How does a small helical protein get a grip on a surface made mostly of loops? This site on the ethanolamine utilization protein EutQ, from Hyphomicrobiales, mixes tryptophans and prolines, which offer greasy surfaces, with charged and polar groups that need partners once they are shielded from water. A binder has to suit both chemistries at close quarters.

The target sequence: MNDVYHFRSTDMIYSQMQIYSGGYASTCSLVTPEISKTLGATIATFNGSSVDWTTEYDQISVALGGVMRIRTGEAYDYAIEAKLGDVVWLPKGTPLKYEGDSGIMFFVPYPVDWRLRGQPVRPKPWPASVR

The starting design, an 86-residue minibinder: SEYKMTKKQLAKLGKKLLKMSKAGMMALDELAALIDWIADESGNASDSIKERIADARAKGDFDELYAIMQELIDELEAEAEEEENQ

Every structure and every effect on binding described here was computed, and none was measured.

In the starting model, the binder's first helix lay against the target's Trp53, Glu56 and Arg115. A loop led into the second helix, which reached from the target's Ser15 to its Trp126 and Pro127. Substitutions were tried on the best design so far, called the baseline.

The L34Y variant was expected to bind about as tightly as the baseline. Leu34, in the binder's second helix, rested on the target's Trp126. Tyrosine kept that contact and also reached Arg115 and Leu116, but touching more of the target brought no evident benefit, and leucine stayed.

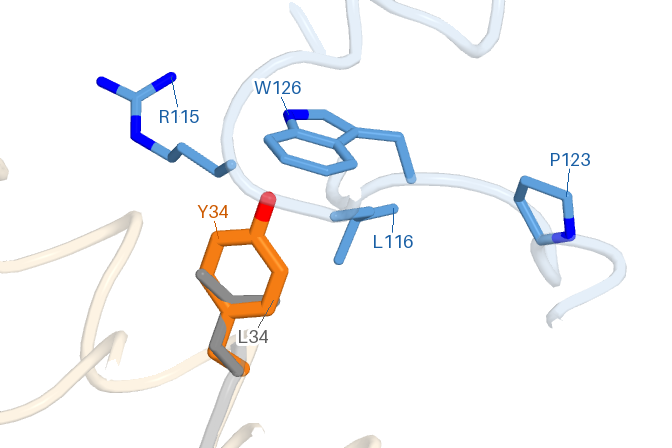
L34Y near the target's Arg115, Leu116 and Trp126, with the old side chain in gray, the new one in orange and target residues in blue. Only one of the repeated predictions is pictured each time, with dashes for its possible hydrogen bonds; the text goes by what most predictions agree on, which may be fewer bonds.

With Y66K in place, the predicted interaction was essentially preserved. Tyr66, in the binder's fourth helix, only grazed the target's Gln18 and Tyr20. Lysine made a hydrogen bond to Gln18, but a bond at an interface's edge competes with water, which may explain why it added nothing.

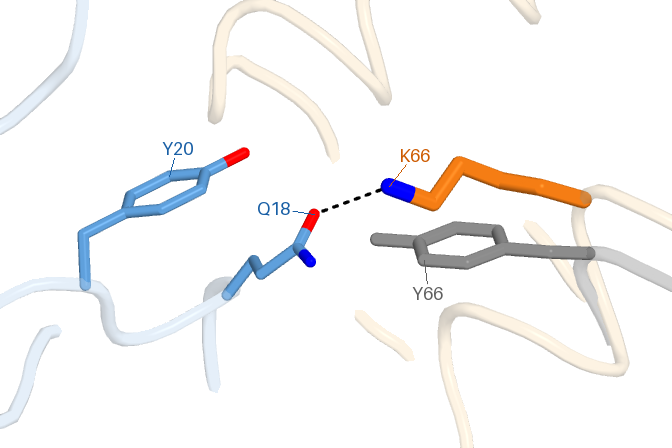
Y66K beside the target's Gln18 and Tyr20.

For A23L, the computed outcome was negative for binding. The binder's Ala23 sat against the target's Val51 and Trp53, and with leucine the complex could not be modelled reliably. The space probably suited a methyl group better than a branched chain.

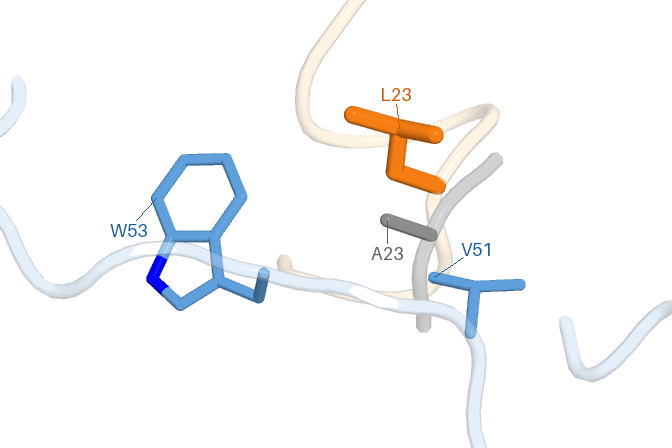
A23L with the target's Val51 and Trp53.

L17S gave a looser predicted binder than the baseline. Leu17 of the binder's first helix hardly touched the target's Arg115, yet serine left the binding position uncertain. So faint a contact explains little; the leucine may have supported the binder's own fold.

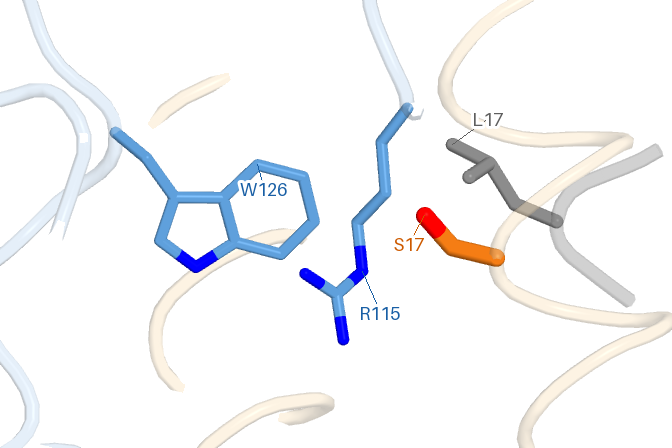
L17S near the target's Arg115 and Trp126.

One would expect the Y66L variant to bind much as the baseline did. Leucine gave up tyrosine's light touch on the target's Gln18 and Tyr20, and the binder's Glu30 lost its hydrogen bond to the target's Ser29. Neither loss seemed costly.

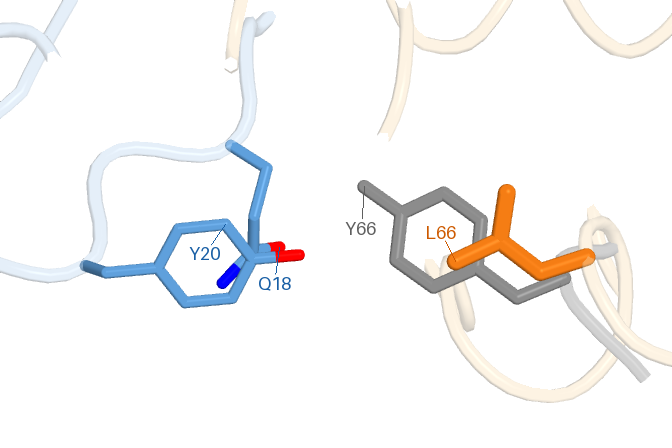
Y66L alongside the target's Gln18 and Tyr20.

Once S21V was made, the modelled interaction held steady. Valine packed against the target's Gln18, which the binder's serine had only brushed, and the binder's Met25 reached the target's Val51. Losses elsewhere, including packing by the binder's Met5 and Trp37, may have offset this. The design remained unchanged.

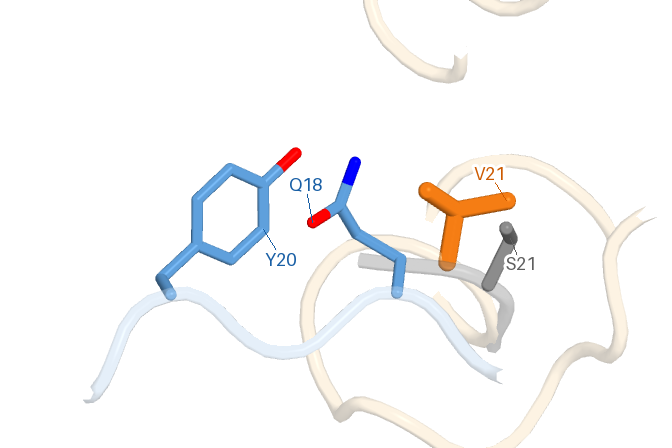
S21V with the target's Gln18 and Tyr20.

The computed effect of M26L on binding was positive. Met26, in the loop after the binder's first helix, skimmed the target's Met17, Gln18 and Arg115. Leucine settled against Arg115, whose side chain has a hydrocarbon stem beneath its charged tip. The more compact residue plausibly fitted there better, and it joined the baseline.

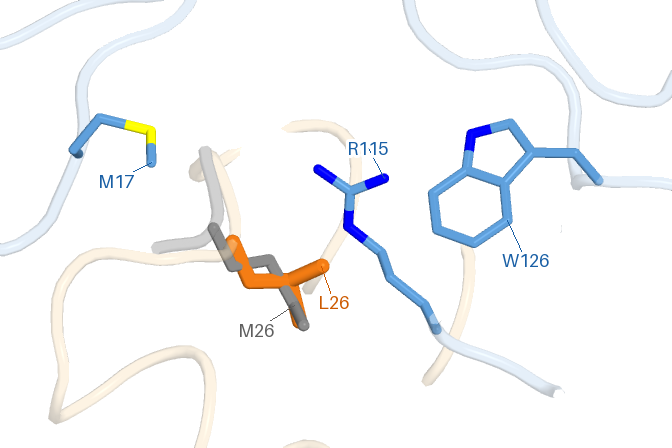
M26L among the target's Met17, Arg115 and Trp126.

M20D produced a far tighter binder in the prediction. Met20, on the binder's first helix, had lain against the target's Trp53, Trp114 and Arg115 with no charge to offer. Aspartate still touched Trp53 and formed a salt bridge with Arg115. That pairing apparently outweighed having the target's negative Glu56 close by, and Asp20 was carried forward.

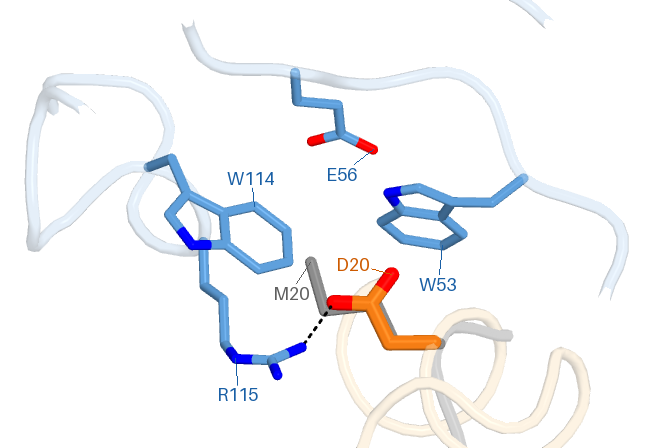
M20D with the target's Trp53, Glu56, Trp114 and Arg115.

The D29I variant was expected to bind far more weakly than this new baseline. Asp29, near the start of the binder's second helix, packed against the target's Ser15 and hydrogen bonded to it through the backbone. Isoleucine yielded no dependable complex. Aspartate often stabilizes the first turn of a helix, and a bulky, greasy replacement probably suited neither that role nor its polar neighbor.

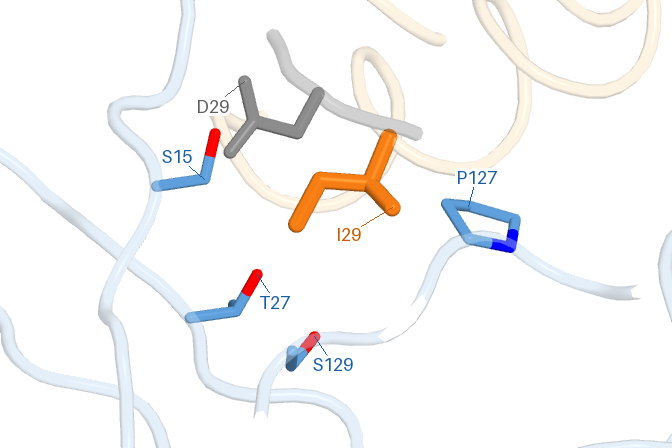
D29I overlaid on the earlier pose, near the target's Ser15, Thr27, Pro127 and Ser129.

When D20R and L26Y were made together, the predicted interaction was severely undermined, with no trustworthy binding position. Both binder residues had contacted the target's Arg115. Arginine would turn the salt bridge into a meeting of positive charges, and tyrosine might crowd leucine's spot, but this variant could not separate those effects.

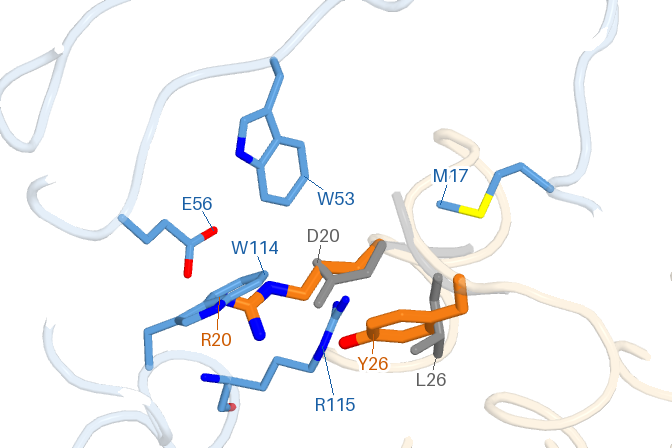
D20R and L26Y overlaid on the earlier pose, near the target's Trp53, Glu56 and Arg115.

For D20E, the calculation came out unfavorable to binding. Glutamate kept the salt bridge to the target's Arg115 and no longer sat close to Glu56. However, the binder's Ala23 lost the target's Trp53, Met25 lost its backbone hydrogen bond to Arg115, and Leu26 stopped packing on that arginine. One extra methylene seemed enough to unseat the neighboring loop.

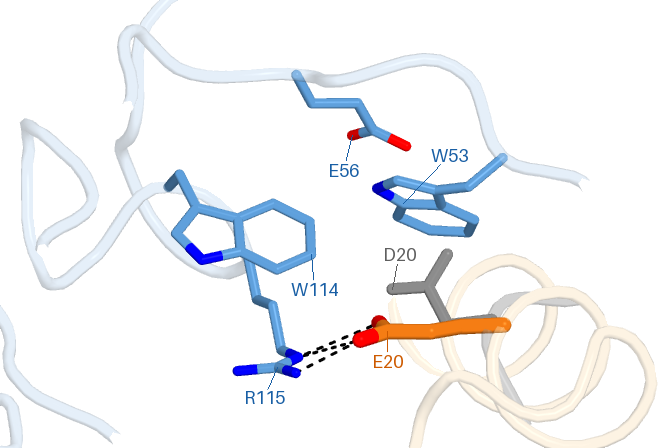
D20E with the target's Trp53, Glu56, Trp114 and Arg115.

G24V made for a much looser predicted binder. Gly24, in the binder's loop, lay just within reach of the target's Met17, Gln18, Ile19 and Val51, and the valine variant could not be placed with confidence. Glycine can adopt backbone angles that valine resists, so either the turn or the available room may have been at fault.

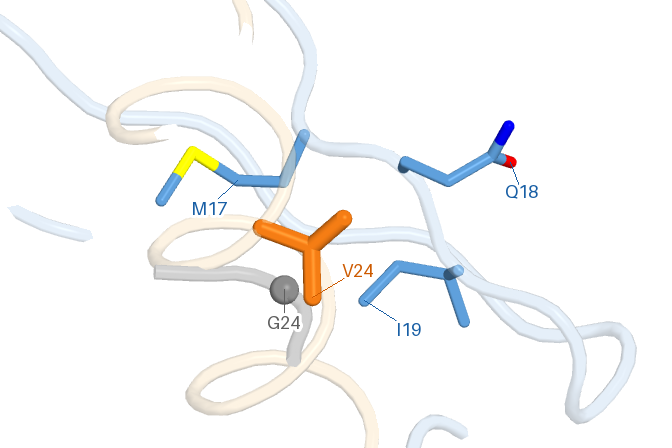
G24V overlaid on the earlier pose, beside the target's Met17, Gln18 and Ile19.

One would expect the variant combining A27K and E41L to bind much more weakly. The binder's Ala27 had nestled against the target's Ser15, while Glu41 barely reached the target's Lys124. No reliable complex emerged. Crowding by the long lysine was a plausible cause, though neither substitution was tested alone.

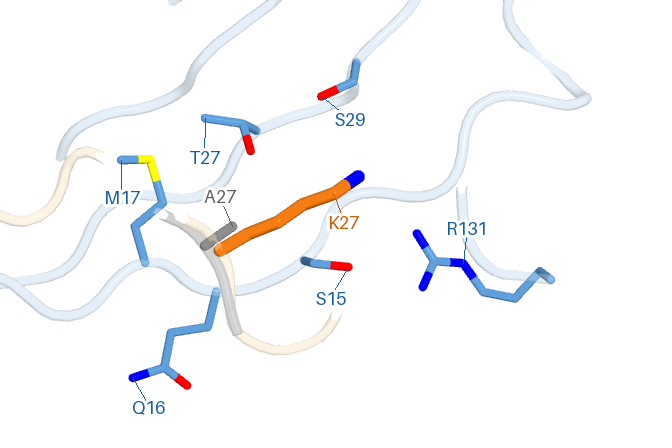
A27K near the target's Ser15, Gln16, Met17 and Arg131.

After E2A, the modelled interaction was about as strong as before. The binder's Glu2 had formed a salt bridge with the target's Arg122, whereas alanine made no lasting contact, and the binder's Met5 slipped off the target's Val121. A charge pair at a chain end, presumably mobile and wet, appeared dispensable. The baseline stood.

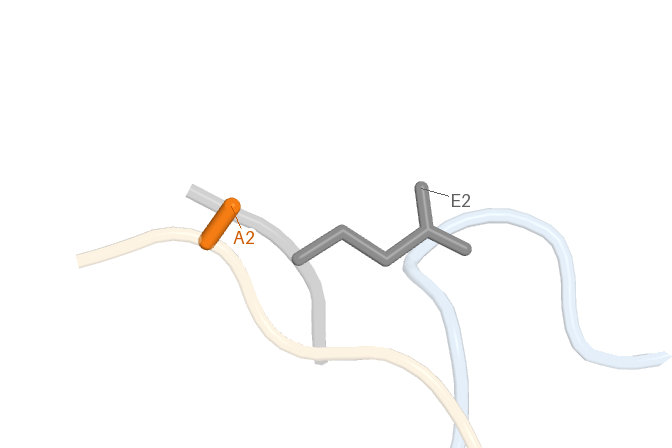
E2A with the old binder overlaid on the new pose and no target residue close enough to draw.

The computed result for M25Y with L26F was strongly negative for binding. The binder's Met25 had packed against the target's Val51, Trp53 and Tyr98. Tyrosine kept Trp53, reached Trp114 and hydrogen bonded to the Thr54 backbone, but left Val51 and Tyr98. Phe26 still lay on the target's Arg115, yet the binder's Asp20 lost its salt bridge there. Together the rings probably distorted the fit, although their separate shares were unknown.

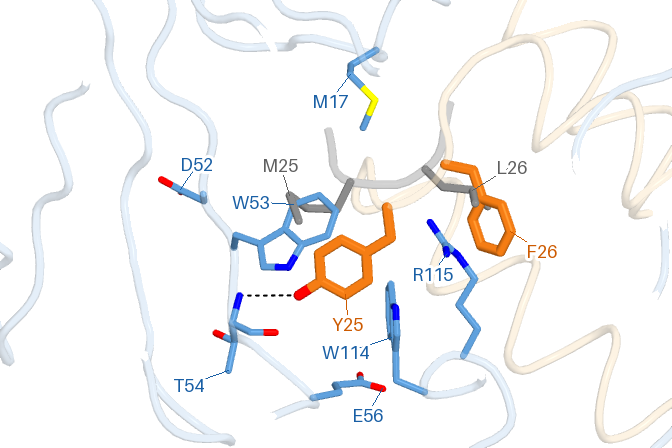
M25Y and L26F with the target's Trp53, Thr54, Trp114 and Arg115.

Pairing E41Y with R57E yielded a tighter predicted binder. On the binder's second helix, tyrosine exchanged glutamate's faint touch on the target's Lys124 for packing against Val121. Position 57, in the third helix, had no steady target contact before or after. The binder's Asp29 also gained hydrogen bonds to the target's Ser15 and Ser129, while Leu28 lost its backbone bond to Ser15. The new hydrophobic contact was an appealing explanation, but the credit could not be divided, and both substitutions entered the baseline.

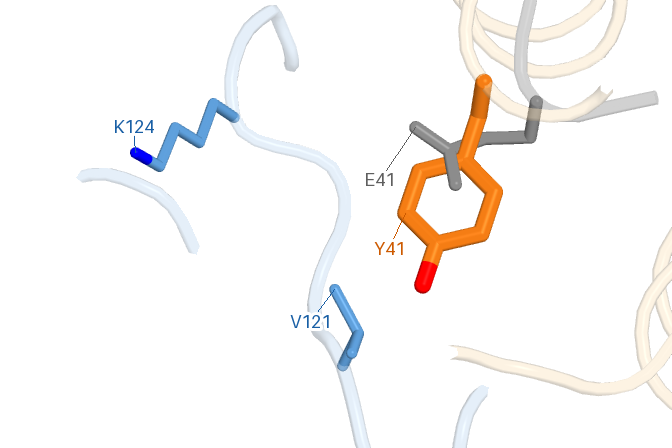
E41Y with the target's Val121 and Lys124.

The L26Y variant, now tested alone, was expected to bind far more weakly. Tyrosine kept leucine's packing on the target's Arg115, added a hydrogen bond to it and reached Val130. But the whole binder shifted, and its Lys16 lost a salt bridge with the target's Glu56. The ring seemed too large to fit without disturbing the wider interface.

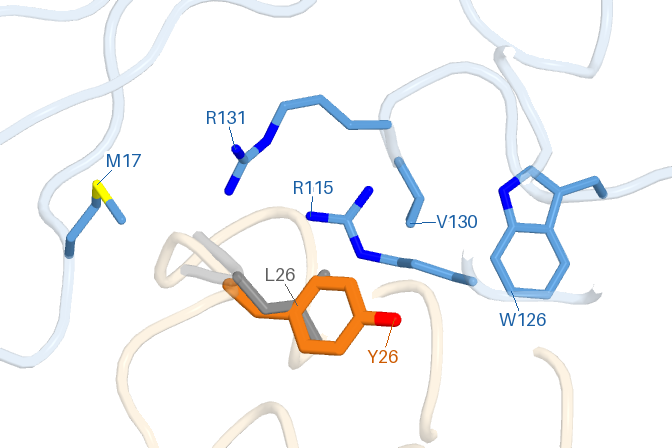
L26Y among the target's Met17, Arg115, Trp126 and Val130.

Once Y66S was introduced, the predicted interaction weakened. Serine lost tyrosine's glancing contact with the target's Gln18 and Tyr20, and the binder's Tyr41 came off the target's Val121. Leucine had also lacked steady contact here, without penalty on an earlier baseline. Serine may have supported the binder's helix less well than the larger residues did.

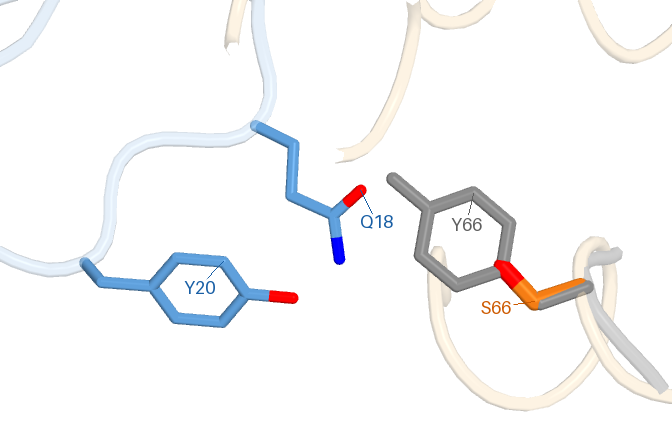
Y66S near the target's Gln18 and Tyr20.

For M25A, the computed effect on binding was negative. Alanine retained the backbone hydrogen bond to the target's Arg115 and contact with Trp53, but could not reach Val51 or Tyr98. The binder's Asp20 and Ala23 lost packing too. Methionine's long, flexible chain probably filled a hydrophobic recess that alanine left partly empty.

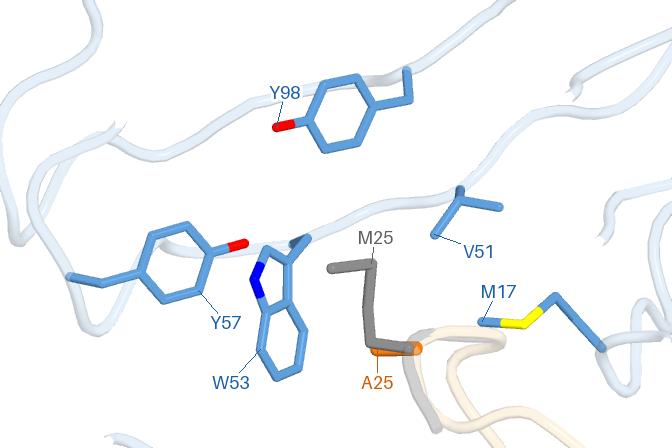
M25A with the target's Val51, Trp53 and Tyr98.

The best design overall carried M20D, M26L, E41Y and R57E. It had a confidently modelled interface and was predicted to bind far better than the starting design.

Its sequence: SEYKMTKKQLAKLGKKLLKDSKAGMLALDELAALIDWIADYSGNASDSIKERIADAEAKGDFDELYAIMQELIDELEAEAEEEENQ

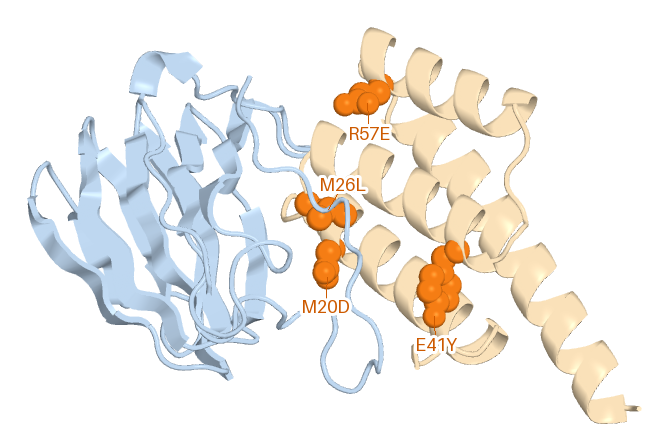
The final complex, with the target in pale blue, the binder in pale orange and the side chains that differ from the start as orange spheres.

The predictions favored a close fit around the target's Arg115. On the binder, that meant a short acidic side chain at position 20 for the salt bridge, a compact aliphatic leucine at 26, and Leu17 left in place. Methionine at 25 covered the target's Val51, Trp53 and Tyr98 while its backbone bonded to Arg115. Nearby, the models preferred small residues at binder positions 23 and 24, perhaps also 27, and aspartate at 29 beside the target's serines.

Farther out, the binder's Leu34, Trp37 and Tyr41 laid hydrophobic surface against the target's proline-rich loop, though Tyr41 was only ever judged alongside Glu57. Binder positions 2, 21, 34 and 66 tolerated some change. The predictions argued against bulk in and around the central loop, a longer acid at 20, and trimming Leu17, Met25 or Tyr66 to a very small residue. In these models, a new contact was worth little if it displaced the ones already there.